User: What surface of the target does this antibody Fv cover? The target is a ferrous iron transporter FeoA-like domain-containing protein from Oerskovia, possibly just one domain of it.

Target: MNLAEVPPGTHVVLTSARAGARLTPTSDVRLRELGLRPGAGVTVALRTPFGGRVVLVGRRRIALDAATVRRFETAP

Starting design: VH: EVKLVESGGGLVQPGGSLRLSCATSGFTFSDYDMAWVRQPPGKALEWLAFISSDDYDDTTDYSASVKGRFTISRDNSQSILYLQMNTLRAEDSATYYCARVEEFFGGFKYWGQGTLVTVSA VL: QVLMTQTPLSLPVSLGDQASISCRSSQSLDYENDPFLLEWYLQKPGQSPKLLIYKLPPYSSGVPDRFSGSGSGTDFTLKISRVEAEDLGVYYCFQGVSMPATFGGGTKLEIK

Predicted structure:
């Protein structure tokens, strides 16, 4: 399921990531440096305004805008 | 050139209704999330409503001040954003702006000129 | 709700002065990916608000060098090193990372 469909409080594994049509390649590198890559376990912590999410990757709190959230597919 | 043009404002009595429109051009409207922001005369900006470009869960969101009274909607085929305002109150008197929501927390880069709504006390 | 408190409410200046505008949030806005998830808007008299694009770590561009933003956690500052006539108006800070999204109350930059 897409990361945008995951309820807050839910732990998932990222299965794939699309390249951002509206994001730069630098943003893709930065997301991987933060641990947002296929195979990573993430917990959806909070919804943010405008369709965004705060996710937990290990101890890191990472704010993602809606367009970035929509790039990720997940599995339980 | 990105352009947003609001219309539909005017004078209305308390309890009345208005429908605002935001005609857009210069970008692929269906690709962008959109918002409404208002500003009472001489006062601060207030975010009101959001609508996603996608049909995932949580496609719309509202501030507490307007939830249940206002409805944001969009027509992607005509590139128009709407705000249906019901049960209007004196405190809803303001200039209403539509804005394009930018990716990567880029804020509201493009705004319309605004349309004035006056709810007579 | 996150409250955004701006100070001062009015900032009278002479052209060429330095100006400093403060925005304080009621909750921390720190995140690992970007400690500056705070936006500034300038509204000139009779105009709609305009996103003030300024340099932030490493994802911003297009802001005149006289503008600088700083801060973290709950305290944020916009500085203007030499105020020009085109800089006059009302400045709003804005956060869109904690529900509900909120603007500050505004700071009016005006001539003495």

Advisor: It covers a patch of strands, loops and helices that mixes arginines with nonpolar side chains. All the structures and binding effects here are computed, and would take experiments to confirm. HC and LC mark the antibody's heavy and light chains, each numbered sequentially.

User: What does D to H at position 31, in HC CDR1, do?

Advisor: Predicted binding stays about the same. HC D31 makes a backbone hydrogen bond to target R22, while histidine finds no lasting contact, so that bond seems dispensable. The starting sequence remains the working design.

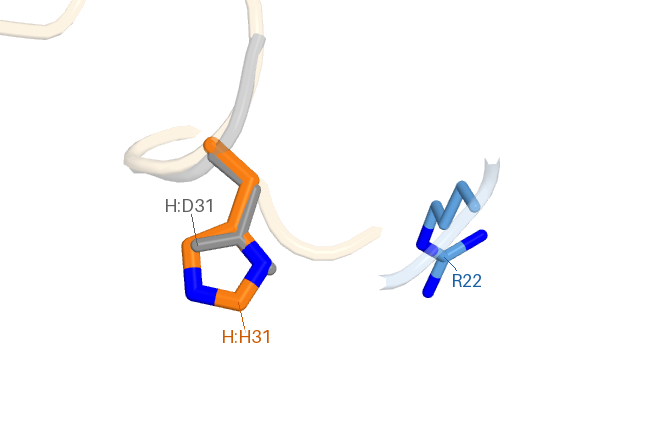
HC D to H at position 31 near target R22, with the old side chain gray, the new one orange and target residues blue. Only one of the repeated predictions is pictured each time, with dashes for its possible hydrogen bonds; the discussion ignores those that don't recur across predictions.

User: And E to Y at position 32, in LC CDR1?

Advisor: The modelled interaction gets weaker. LC E32 lies against target R60 and R61, with backbone hydrogen bonds to R30 and R61. The mutant cannot be placed reliably, but a bulky neutral ring plausibly suits these arginines less than an acid does. Glutamate stays.

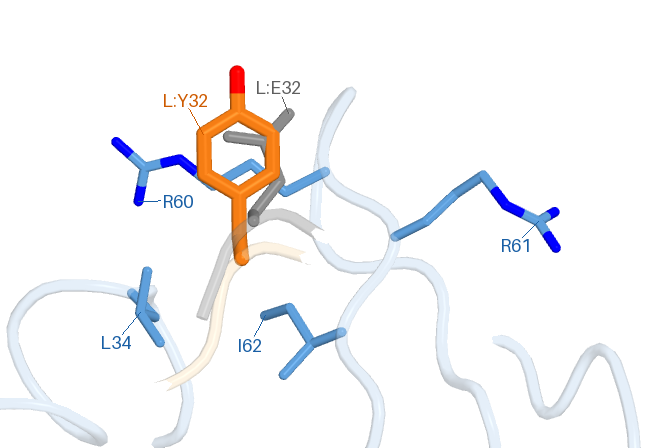
LC E to Y at position 32, with target L34, R60, R61 and I62.

User: What about F to Q at position 50 in HC CDR2, plus N to H at position 33 in LC CDR1?

Advisor: This mutant is predicted to bind more weakly, so neither change is kept. HC F50 rests on the target's own F50, while LC N33 touches target I62 and hydrogen-bonds to the A63 backbone. The new arrangement is uncertain, and disturbing either site could be responsible.

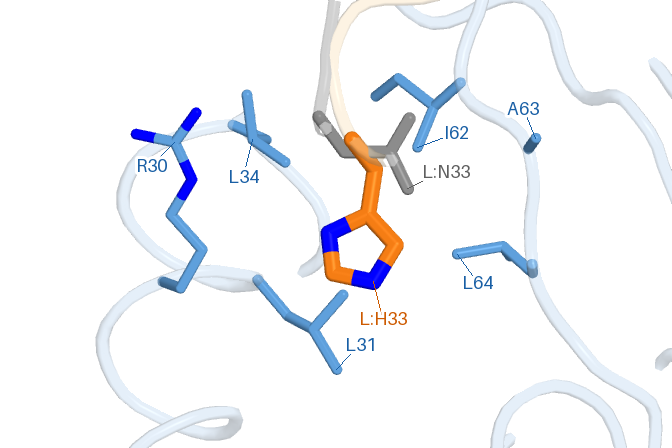
LC N to H at position 33, with target residues including I62, A63 and L64.

User: Suppose HC has F to G at position 50, and LC CDR3 has V to I at position 97.

Advisor: The modelled interaction gets much weaker, and both are dropped. Glycine removes the ring that meets target F50, whereas LC V97 only grazes target T48 and P49. Losing the ring is a plausible cause, but the changes come together and give no dependable structure.

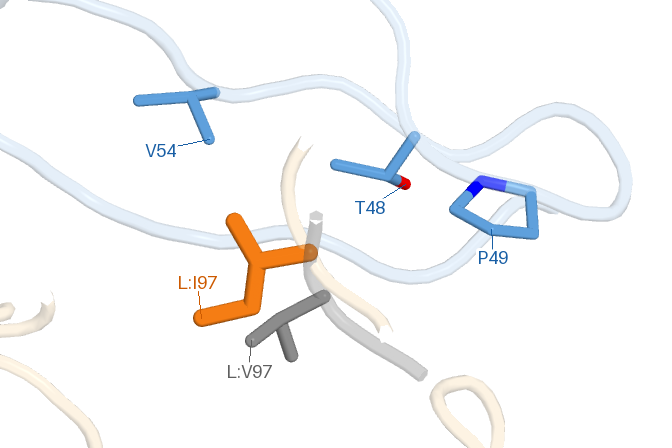
LC V to I at position 97, with target T48, P49 and V54.

User: How does S to H at position 52, in HC CDR2, fare?

Advisor: Weaker binding is predicted, so serine stays. HC S52 sits just within reach of target R70. Histidine may crowd that spot, though its placement is too uncertain to tell.

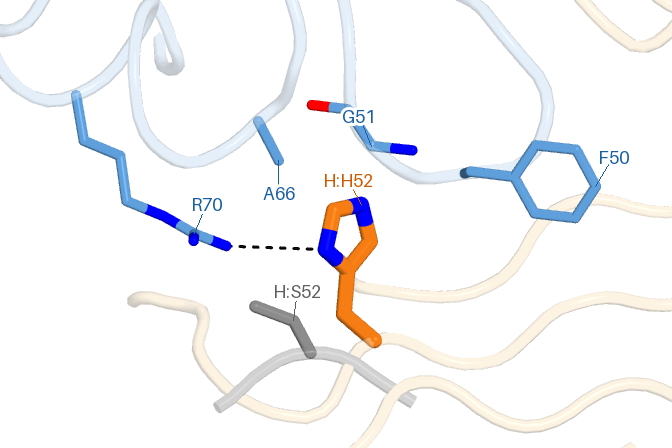
HC S to H at position 52, with target F50, G51, A66 and R70.

User: And Y to I at position 31, in LC CDR1?

Advisor: The mutant is predicted to bind more weakly and is set aside. LC Y31 lies across target V54, R61 and A63. No trustworthy pose emerges, but isoleucine, which branches close to the backbone, may be the wrong shape for this strand surface.

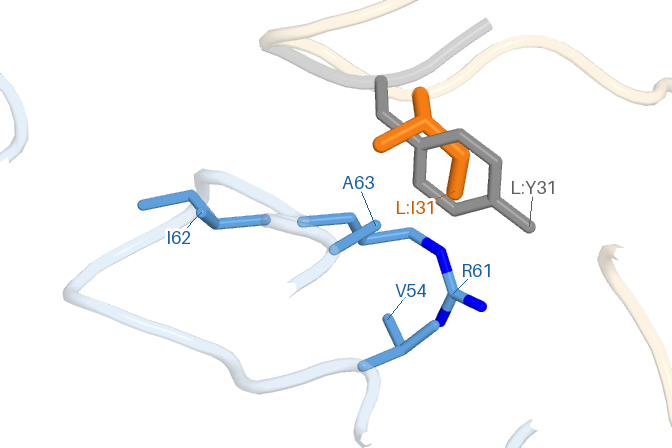
LC Y to I at position 31, with target V54, R61, I62 and A63.

User: What happens with E to D at position 103, in HC CDR3?

Advisor: The modelled interaction gets weaker, so glutamate remains. HC E103 touches target R22 and A67 and forms a salt bridge with R22. Aspartate keeps the charge but is one carbon shorter, which suggests that reach matters, although the mutant's geometry is unresolved.

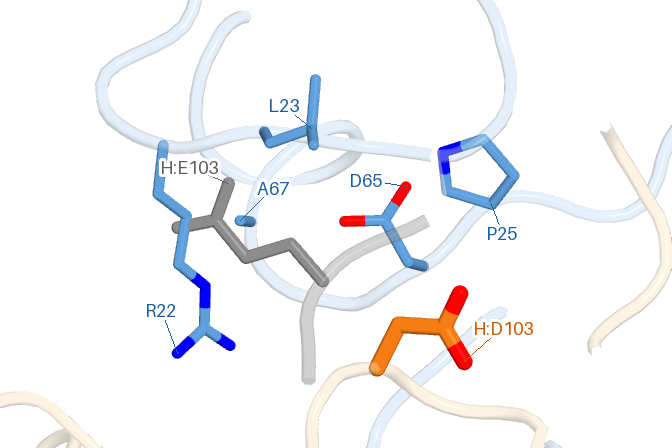
HC E to D at position 103, with target residues including R22, D65 and A67.

User: What about G to S at position 96, in LC CDR3?

Advisor: This mutant is predicted to bind more tightly and becomes the working design. LC G96 only skims target T48, P49 and F50, whereas serine sits against F50, probably filling a small gap. Elsewhere, LC N33 gains packing on target A63, and HC D58 loses its packing on target R47.

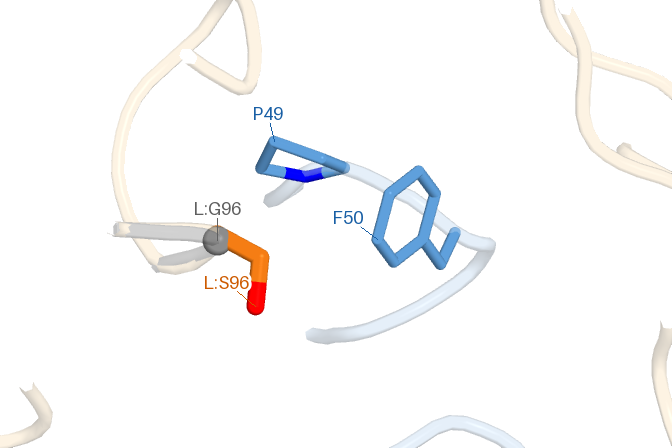
LC G to S at position 96, with target P49 and F50.

User: And E to K at position 103 in HC, with A to I at position 101 in LC CDR3?

Advisor: Predicted binding is far weaker, and neither is adopted. Lysine reverses the charge near target R22, while isoleucine adds bulk where LC A101 fits against target P49 and F50. Repulsion or crowding could each explain it, and there is no reliable structure to decide between them.

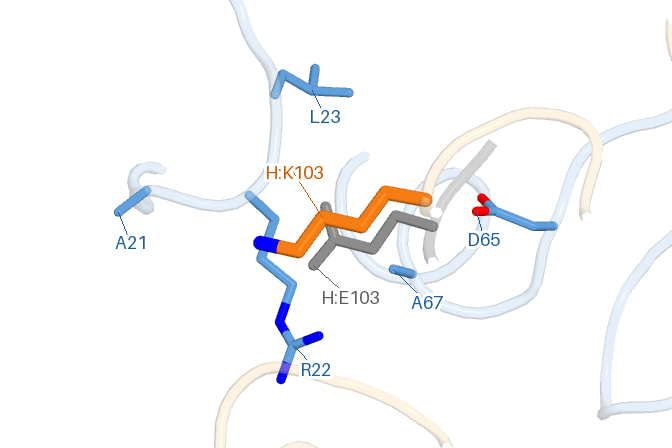
HC E to K at position 103, with target residues including R22, D65 and A67.

User: What of Y to S at position 32 in HC CDR1, together with E to D at position 32 in LC?

Advisor: The modelled interaction gets stronger, and both enter the working design. HC Y32 hardly reaches target R22, but serine hydrogen-bonds to it, while HC D31 loses its bond there. LC D32 keeps the contact with target R60 and the backbone pairing with R61, trading packing on R61 for a further hydrogen bond to its backbone. Either change, or both, could account for the gain.

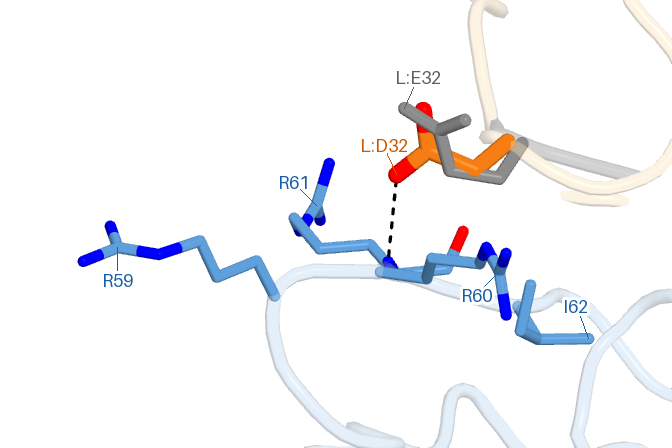
LC E to D at position 32, with target R59, R60, R61 and I62.

User: How about Y to M at position 31 and S to Y at position 96, both in LC?

Advisor: The pair is predicted to bind more weakly and is not kept. Methionine retains target V54 and A63 but loses R61. Tyrosine still meets target F50, as serine does, and HC D58 loses its salt bridge with target R53. The large ring may nudge the interface, but its effect cannot be separated from methionine's.

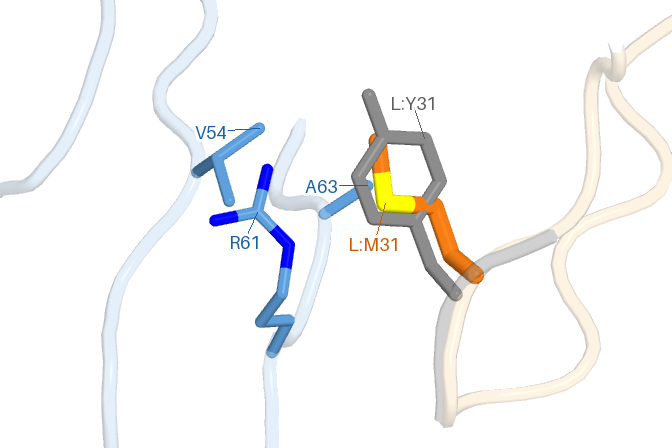
LC Y to M at position 31, with target V54, R61 and A63.

User: And Y to E at position 56, in HC CDR2?

Advisor: Here the modelled interaction gets weaker, so tyrosine stays. HC Y56 covers target N2, A4, E5 and R70. Glutamate gives up that packing and puts a negative charge near E5, probably causing repulsion. The salt bridges from HC D54 to target R70 and HC D58 to target R53 also disappear.

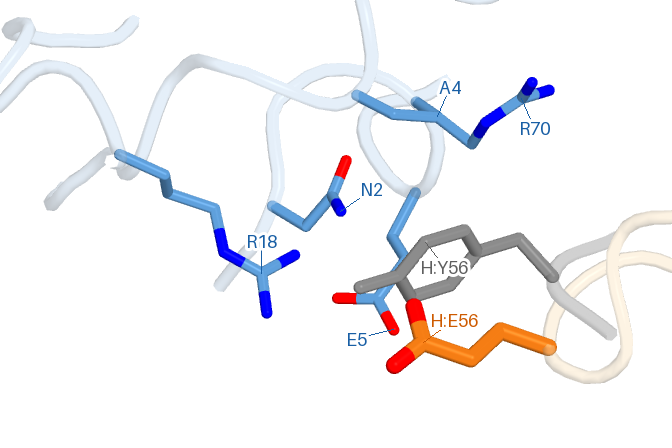
HC Y to E at position 56, with target residues including N2, A4, E5 and R70.

User: What does V to L at position 97 in LC do?

Advisor: Tighter binding is predicted, and leucine joins the working design. Like valine, it only brushes target T48 and P49, and a hydrogen bond between HC S52 and target R70 is lost. The contacts do not explain the improvement.

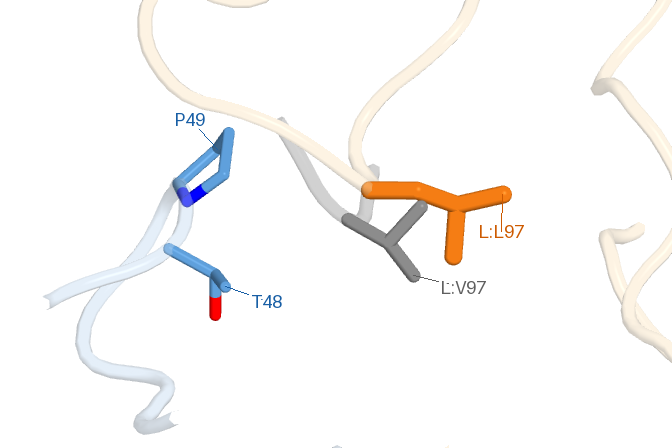
LC V to L at position 97, with target T48 and P49.

User: And Y to L at position 31 in LC?

Advisor: The modelled interaction is essentially unchanged, so tyrosine is retained. It now touches target V54 and A63, and leucine reaches both plus R61, suggesting that a ring is not essential. LC D30 gains a backbone hydrogen bond to target R61, and LC L97 meets target L46. Against that, HC D57 nears the like-charged target E5, and HC W47, D54 and Y56 lose packing on target F50, R70 and N2, respectively.

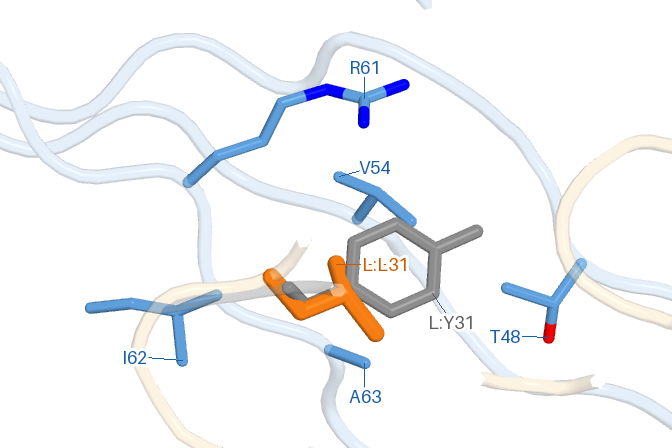
LC Y to L at position 31, with target residues including V54, R61 and A63.

User: What about D to F at position 33, in HC CDR1?

Advisor: This mutant is predicted to bind much more weakly and is discarded. HC D33 forms a salt bridge with target R70 in the starting design, but has no persistent target contact in the working design. With no credible pose for the mutant, the contacts leave the size of the drop unexplained; crowding by the ring is one possibility.

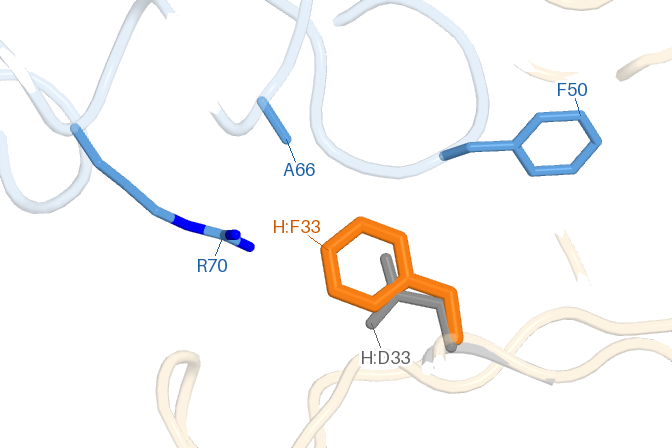
HC D to F at position 33, overlaid on the earlier design's pose, with target F50, A66 and R70.

User: Which design comes out best overall?

Advisor: The one with Y to S at position 32 in HC and, in LC, E to D at position 32, G to S at position 96 and V to L at position 97. It is predicted to bind far more tightly than the start, with moderate confidence in its interface.

Final design: VH: EVKLVESGGGLVQPGGSLRLSCATSGFTFSDSDMAWVRQPPGKALEWLAFISSDDYDDTTDYSASVKGRFTISRDNSQSILYLQMNTLRAEDSATYYCARVEEFFGGFKYWGQGTLVTVSA VL: QVLMTQTPLSLPVSLGDQASISCRSSQSLDYDNDPFLLEWYLQKPGQSPKLLIYKLPPYSSGVPDRFSGSGSGTDFTLKISRVEAEDLGVYYCFQSLSMPATFGGGTKLEIK

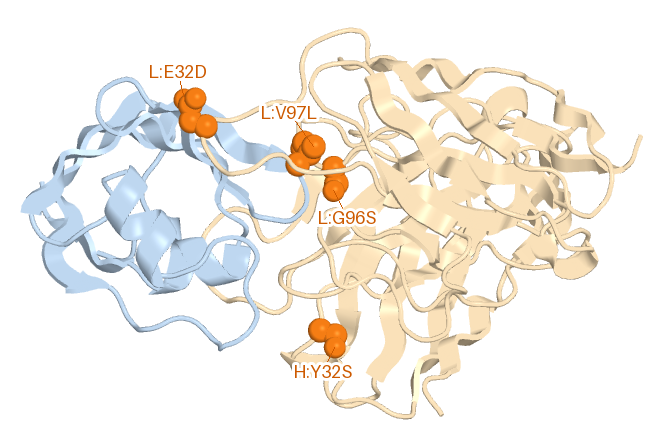
The whole final complex, with the target pale blue, the binder pale orange and side chains that differ from the start as orange spheres.

User: So what does this target want from a binder?

Advisor: The predictions favor a nonpolar pocket around target P49 and F50, built from HC W47, F50, V101 and F108 and LC F94 and M99, with small residues at LC 96 and 101. Leucine is favored over valine at neighboring LC 97. HC F104 and F105 cover target P25, and HC Y56 lies over target N2, A4, E5 and R70.

Acids meet the target's arginines: HC D54 pairs with R70, HC D58 and D61 with R47, and LC D34 with R30. Along the strand from target R60 to A63, the models favor tyrosine or leucine at LC 31, an acid at LC 32, and hydrogen bonds to the backbone from LC D32 and N33.

They argue against an acid at HC 56 beside target E5, shortening HC E103, isoleucine at LC 31, and rings at HC 33, HC 52 or LC 32. Removing the HC F50 ring or enlarging LC 96 or 101 also looks risky, though that evidence comes only from paired changes.